User: My target is methylated-DNA--protein-cysteine methyltransferase from Bacillales: MEKKMIYYSQLNHPYMKLIIAASDRGLVFVGTDHATLQEMMGECHKQFPQCEIYEDGQFKDPYISQFIEYLDGRRKEFTLPFDIQGTPFQREVWKVLCDIPYGKTMTYSEVAERIKKPKAVRAVGGAVGKNPLSIIIPCHRVIGKDGSLTGYSGGLDVKKKLLELEGIPY
My starting design is an 80-residue minibinder: MLTFARVDELLAAGDFTPEDAYREALRSASPENRRLLREAFRRFRRLIRRILRRGGRRSRRLARFYERAFIYQAAYRASR

This is the structural model for those sequences.
Amino acid sequence: MEKKMIYYSQLNHPYMKLIIAASDRGLVFVGTDHATLQEMMGECHKQFPQCEIYEDGQFKDPYISQFIEYLDGRRKEFTLPFDIQGTPFQREVWKVLCDIPYGKTMTYSEVAERIKKPKAVRAVGGAVGKNPLSIIIPCHRVIGKDGSLTGYSGGLDVKKKLLELEGIPY
Amino acid sequence: MLTFARVDELLAAGDFTPEDAYREALRSASPENRRLLREAFRRFRRLIRRILRRGGRRSRRLARFYERAFIYQAAYRASR
């Protein structure tokens, strides 16, 4: 049958640059200001080893328009499917992250409690950091117990920008 | 209901089109999702016309990708 096709585009929004990649089934990668095409391609090949990757910077839908609306401050929720792989543990963590409302936060310990594995806080941090879909799986909304930002795989400056966009004090 | 599993079956059979997916999704969609789906279908049709005007193998490949993408998106919206 045909090889897996992935199309990507680069969104140069005034607030933040994004790299967005999708298959026909859904989003495969969303990277923010510091993401590179090399990182995007590496993630795509990790998930789909024989995929073919093409640039398409001219097309808006179904994905790019919602990210523009979010960066404009006009969208609080996404209605886009995912086409990502992950361990059962990662998927449990990411599902909890998707339930964190816009403008709200959760601690790493609270995420661990939500997946019924309260002793797995360090592993939760690992799964949060392995999120391939920045913004739409809202790992920026996970914070340290004392309110500290602790870390963010996309860069702490990006985490601050996303929290500021959503009106979250830090 | 139009699900990703059902779409997989219909596409394997070889005669399920973006128009078919659109019509089926409209039957089960909420009023708000109907409005969004109509707009998405309109944008999709404009996009496909623009791609195919370019001609060639690359354009046909890209058109097939967006046709399948619209079909899966319609299924996704129908399930919300």
How does it sit?

Expert: Mainly on helix 4. Binder F65 lies against target M5, Y7, S23 and D24, binder Y66 hydrogen-bonds to target D56, and binder Y76 covers the target loop from T79 to P81. From helix 1, F4 and D8 reach target R25. All structures and outcomes here come from computation, not experiment. Each step is compared with the reference, the best design so far.

User: I'm thinking about F65→V for the binder. Worth it?

Expert: Probably not; binding is predicted to fall sharply. The variant has no reliable placement on the target. Valine is presumably too short to replace a ring spanning target M5, Y7, S23 and D24.

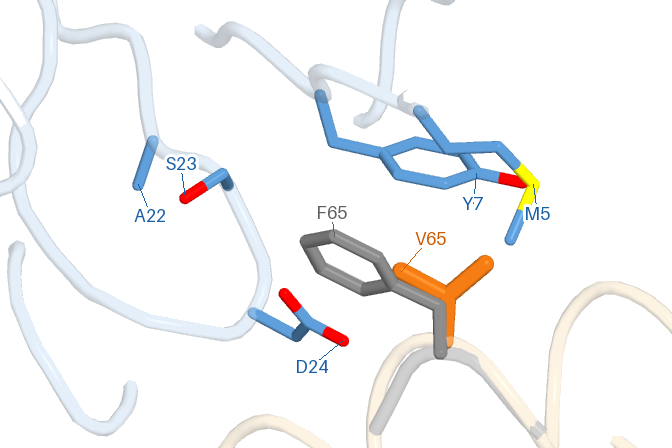
F65→V laid onto the reference pose, with the old side chain gray, the new one orange, and target M5, Y7, S23 and D24 blue. Here and below, any dashes link polar atoms that lie close in one sampled model; the text counts only contacts that most of the models share.

User: Evaluate R61→M: better binder, worse binder, or equivalent?

Expert: Predicted equivalent, so R61 stays. Methionine rests against target M5 and Y54 as arginine does, suggesting this contact needs no charge. Binder R64 loses its salt bridge to target E2 at no apparent cost.

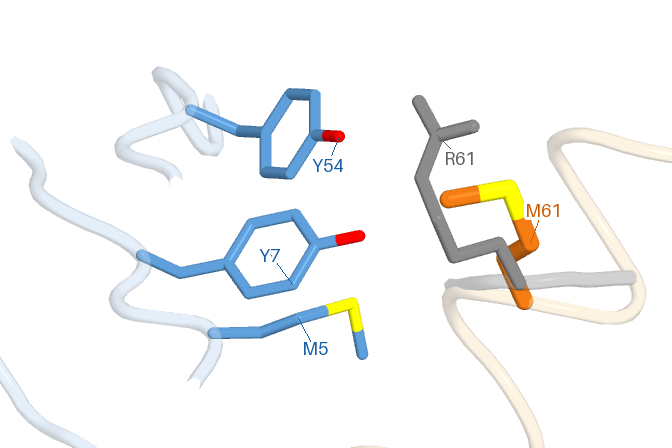
R61→M beside target M5, Y7 and Y54.

User: So if I introduce F4→Q and R43→M, does binding go down?

Expert: Yes, predicted binding drops steeply. Binder F4 leans on target R25 and P81, whereas glutamine only grazes P81. Binder M43 makes firmer contact with target D61 than arginine does. Losing the ring may be costly, but the two changes aren't separated.

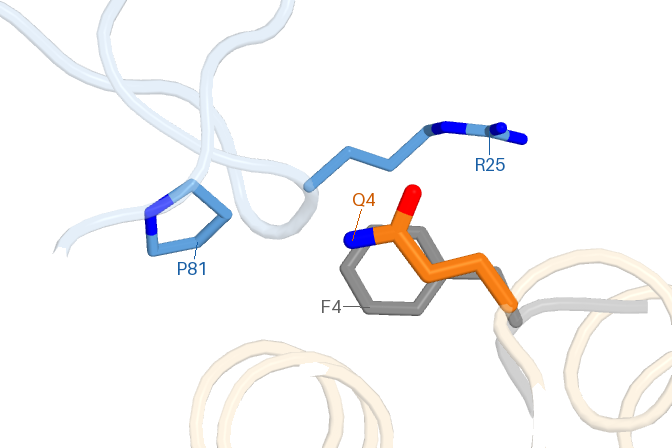
F4→Q beside target R25 and P81.

User: What's A69→Y likely to do to binding?

Expert: Likely nothing, by the prediction. Tyrosine keeps alanine's contact with target D24 and adds Y63, while binder Y66 shifts its packing from target F59 to D56. The reference stays.

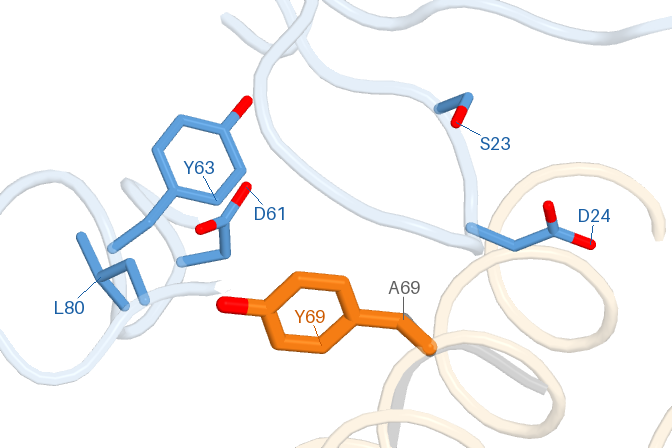
A69→Y among target D24, D61, Y63 and L80.

User: Is the variant with F65→I and A69→K predicted to be the better binder?

Expert: No, predicted far worse, with no dependable pose from which to read new contacts. As with valine, a branched side chain replaces the ring beside target Y7, which may explain it, though lysine near target D24 could contribute.

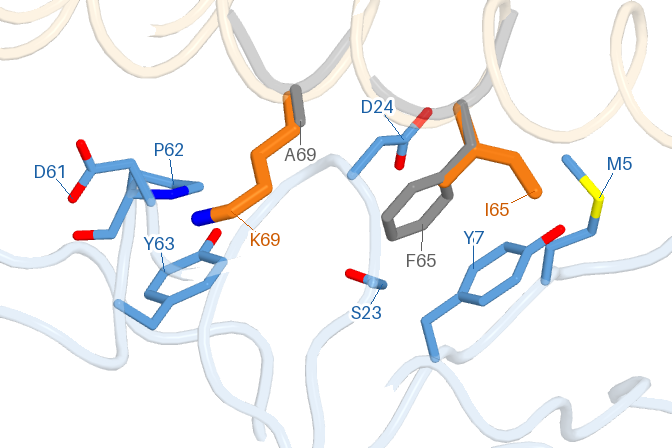
F65→I and A69→K laid onto the reference pose, near target Y7, D24, P62 and Y63.

User: Is binding to the target worse or better with D8→T?

Expert: Neither; it is predicted to be about unchanged. The salt bridge to target R25 becomes a hydrogen bond, so a neutral polar partner seems sufficient. The reference keeps D8.

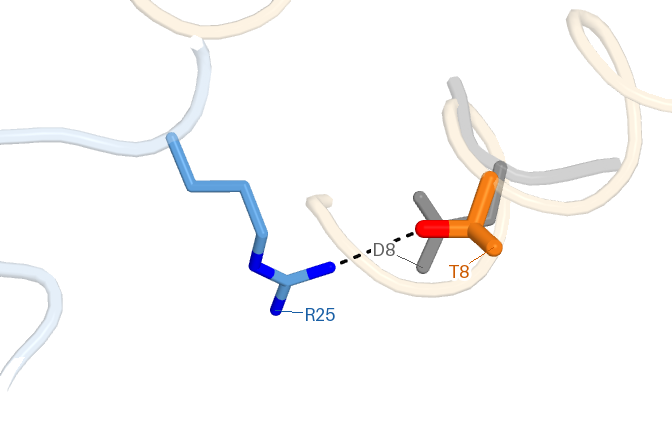
D8→T beside target R25.

User: I'm considering A69→L. Worth it?

Expert: Probably not; binding is predicted to fall. Leucine adds contact with target P62 and Y63 and a backbone hydrogen bond to D24. However, binder F4, R61 and F65 lose touch with target R25, Y54 and M5, respectively. Accommodating leucine may disturb the rest of the interface.

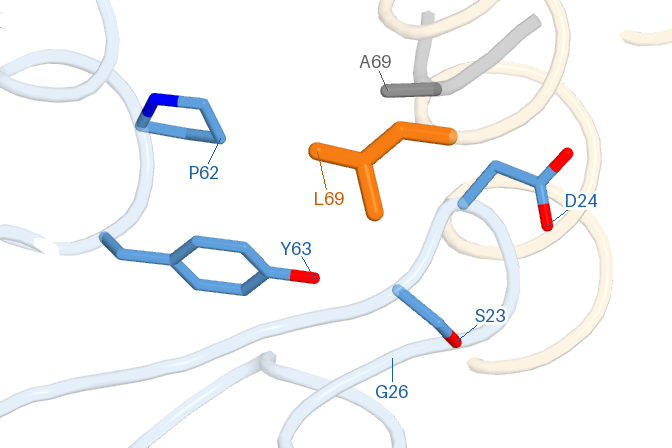
A69→L among target D24, G26, P62 and Y63.

User: Evaluate A69→F: better, worse, or equivalent?

Expert: A better binder, as predicted, and the new reference. Where alanine meets only target D24, phenylalanine nestles among A22, G26, P62, Y63, L80 and P81, with a backbone hydrogen bond to D24. A flat, nonpolar ring seems to suit this largely hydrophobic pocket. Leucine fills less of it, and tyrosine's hydroxyl may be hard to bury.

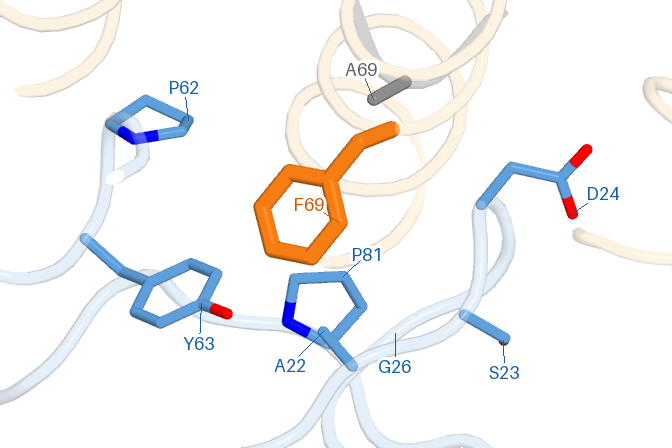
A69→F among target A22, G26, P62, Y63 and P81.

User: If I now introduce Q73→R, does binding go down?

Expert: Yes, it is predicted to drop. Glutamine hydrogen-bonds to target T79 and lies against P81, while arginine only brushes P62, Q66, T79 and L80. The shorter amide probably matches the distance to this loop better.

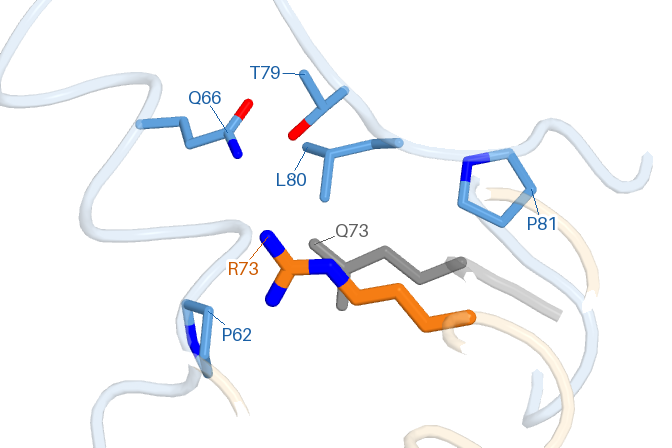
Q73→R near target P62, Q66, T79 and P81.

User: What's Y66→E likely to do?

Expert: It is expected to diminish binding greatly. Tyrosine hydrogen-bonds to target D56 and rests on D61 and P62. Glutamate instead puts a negative charge beside D56, and the binder shifts position, plausibly through repulsion.

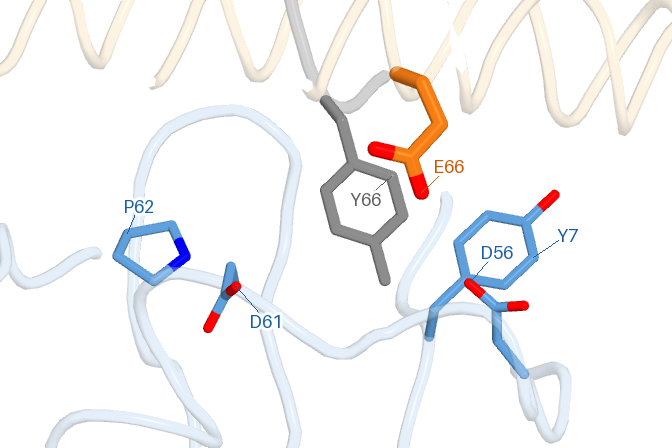
Y66→E near target D56, D61 and P62.

User: Is the F65→Y variant predicted to be the better binder here?

Expert: No, predicted worse. Tyrosine retains the contacts with target M5, Y7, S23 and D24 and adds hydrogen bonds to the backbone of A22 and S23. The contacts don't explain the loss; perhaps stripping water from the hydroxyl costs more than those bonds repay.

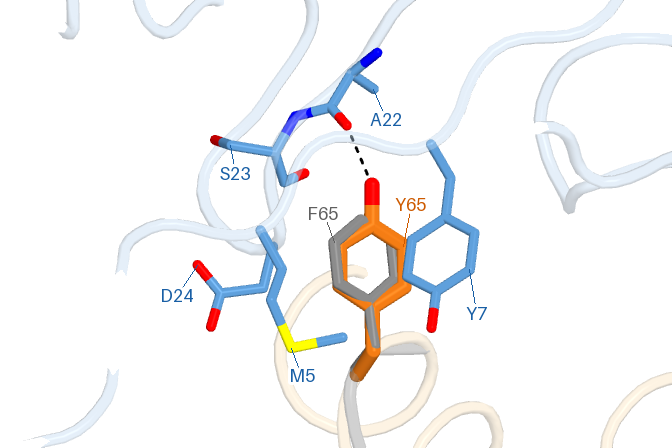
F65→Y among target M5, Y7, A22, S23 and D24.

User: Is binding worse or better with L62→I?

Expert: Neither, in the prediction. Isoleucine keeps leucine's contact with target F59 but loses Y7, while binder Y72 picks up target P81. The position seems to tolerate this reshaping, and L62 stays.

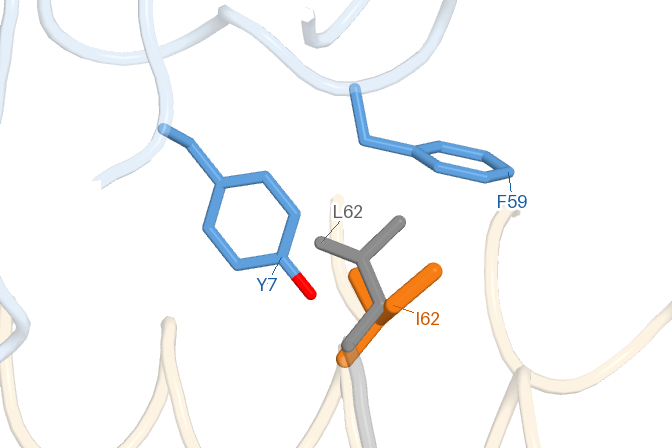
L62→I beside target Y7 and F59.

User: I'm thinking about R77→A. Worth it?

Expert: Probably, yes. A gain in binding is predicted, and this becomes the reference. Arginine touches target T79 and hydrogen-bonds to the backbone of F78, whereas alanine makes no lasting contact. Binder Q73, however, gains a hydrogen bond to the backbone of target T79, so removing arginine may let it settle against the loop.

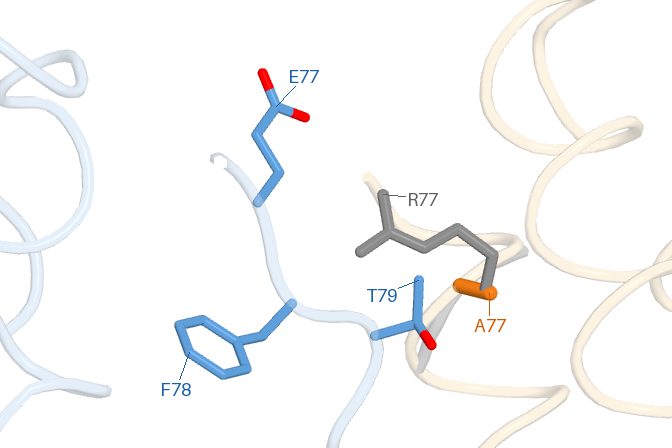
R77→A near target E77, F78 and T79.

User: Evaluate Y66→L with Y76→W: better, worse, or equivalent?

Expert: A worse binder, as modelled. Leucine touches target F59 and P62 but cannot make tyrosine's hydrogen bond to D56. Tryptophan covers target T79, L80 and P81, just as binder Y76 does. Neither change can be blamed alone.

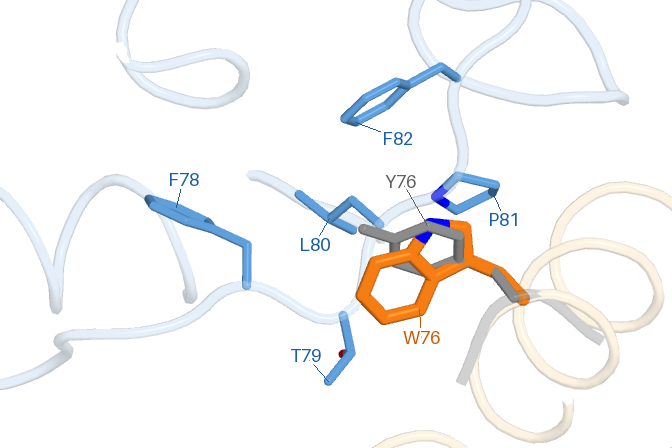
Y76→W beside target T79, L80 and P81.

User: So if I introduce I51→F and Y66→N, does binding go down?

Expert: No, predicted binding holds about steady, and the reference stays. Binder position 51 loses its contact with target F59, and asparagine gives up the bond to target D56, only skimming P62. The contacts don't explain this tolerance, but that bond appears dispensable here.

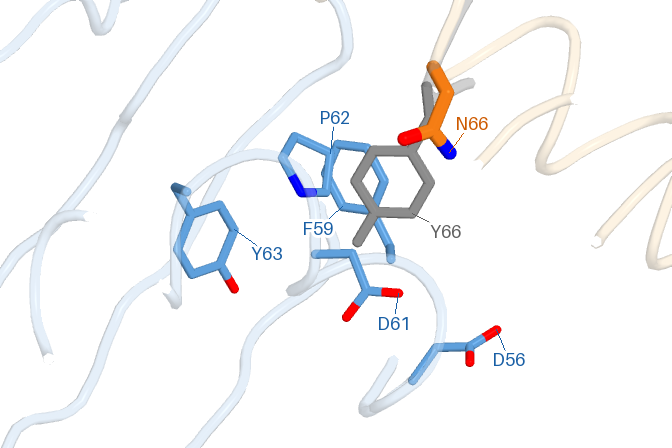
Y66→N near target D56, F59, D61 and P62.

User: What are F4→W and R43→N likely to do together?

Expert: Likely diminish binding, the prediction says. Tryptophan keeps target P81 but trades R25 for F82. Asparagine loses arginine's hydrogen bond to target S65 and salt bridge to E69, although it also removes a like charge near target R75. Either change could be responsible.

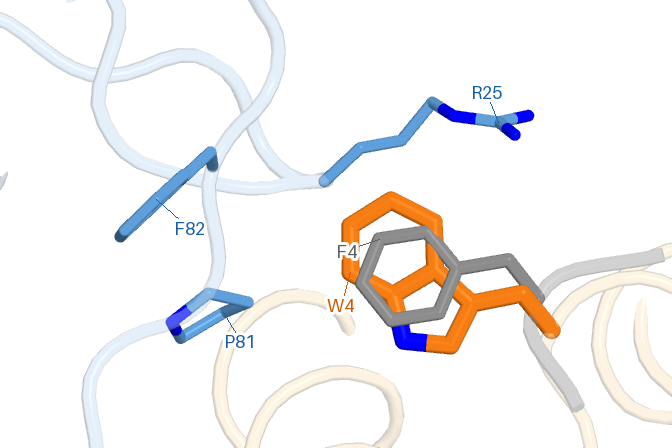
F4→W beside target R25, P81 and F82.

User: Is the variant with L36→A and A77→I predicted to be the better binder?

Expert: Yes, predicted better, and both changes are kept. Binder position 36 nearly withdraws from target T79, while isoleucine at 77 reaches that threonine, which alanine there does not. Helix 4 may offer a better fit against T79 than helix 3, but the credit belongs to the pair.

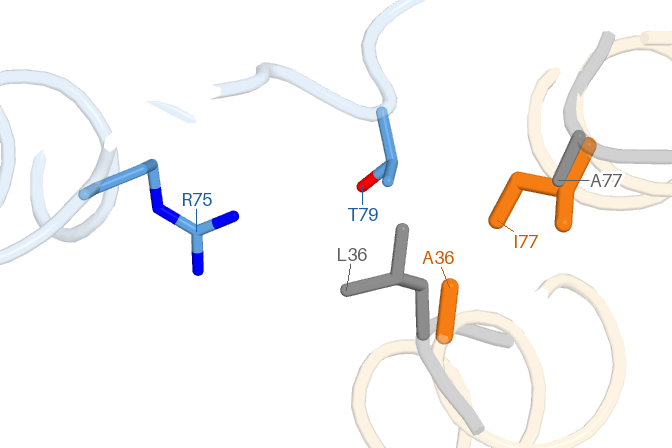
L36→A and A77→I near target R75 and T79.

User: Which design comes out best overall?

Expert: The one carrying L36→A, A69→F and R77→I, predicted to bind far better than the start, with a confidently modelled interface: MLTFARVDELLAAGDFTPEDAYREALRSASPENRRALREAFRRFRRLIRRILRRGGRRSRRLARFYERFFIYQAAYIASR

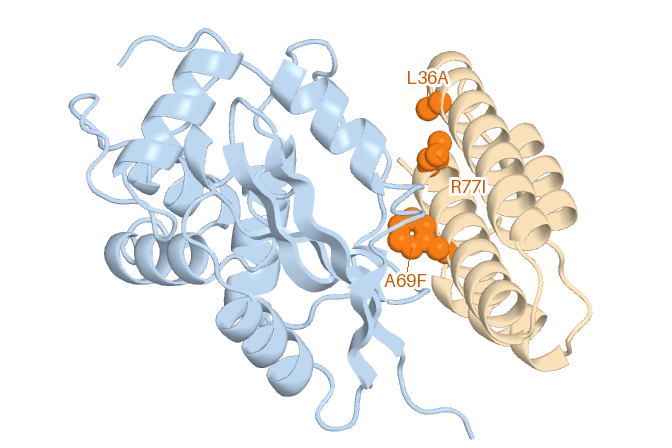
The final complex, with the target pale blue, the binder pale orange, and side chains that differ from the start as orange spheres.

User: What does this target want from a binder?

Expert: The predictions favor phenylalanines on helix 4: F65 against target Y7, S23 and D24, and F69 in the pocket lined by target A22, P62, Y63, L80 and P81. Tyrosine does less well at both positions, as do valine at 65 and leucine at 69.

Along the target loop from T79 to P81, they favor a hydrogen-bonding glutamine at binder 73 and a nonpolar residue at 77, best as isoleucine paired with A36. Arginine is disfavored at both 73 and 77. Binder F4, R43 and Y76 seem worth keeping, though that evidence comes only from paired changes.

Binder positions 8, 61 and 62 tolerate threonine, methionine and isoleucine, respectively. At binder 66, tyrosine serves, and so does asparagine alongside F51, but the predictions argue strongly against a negative charge there, next to target D56.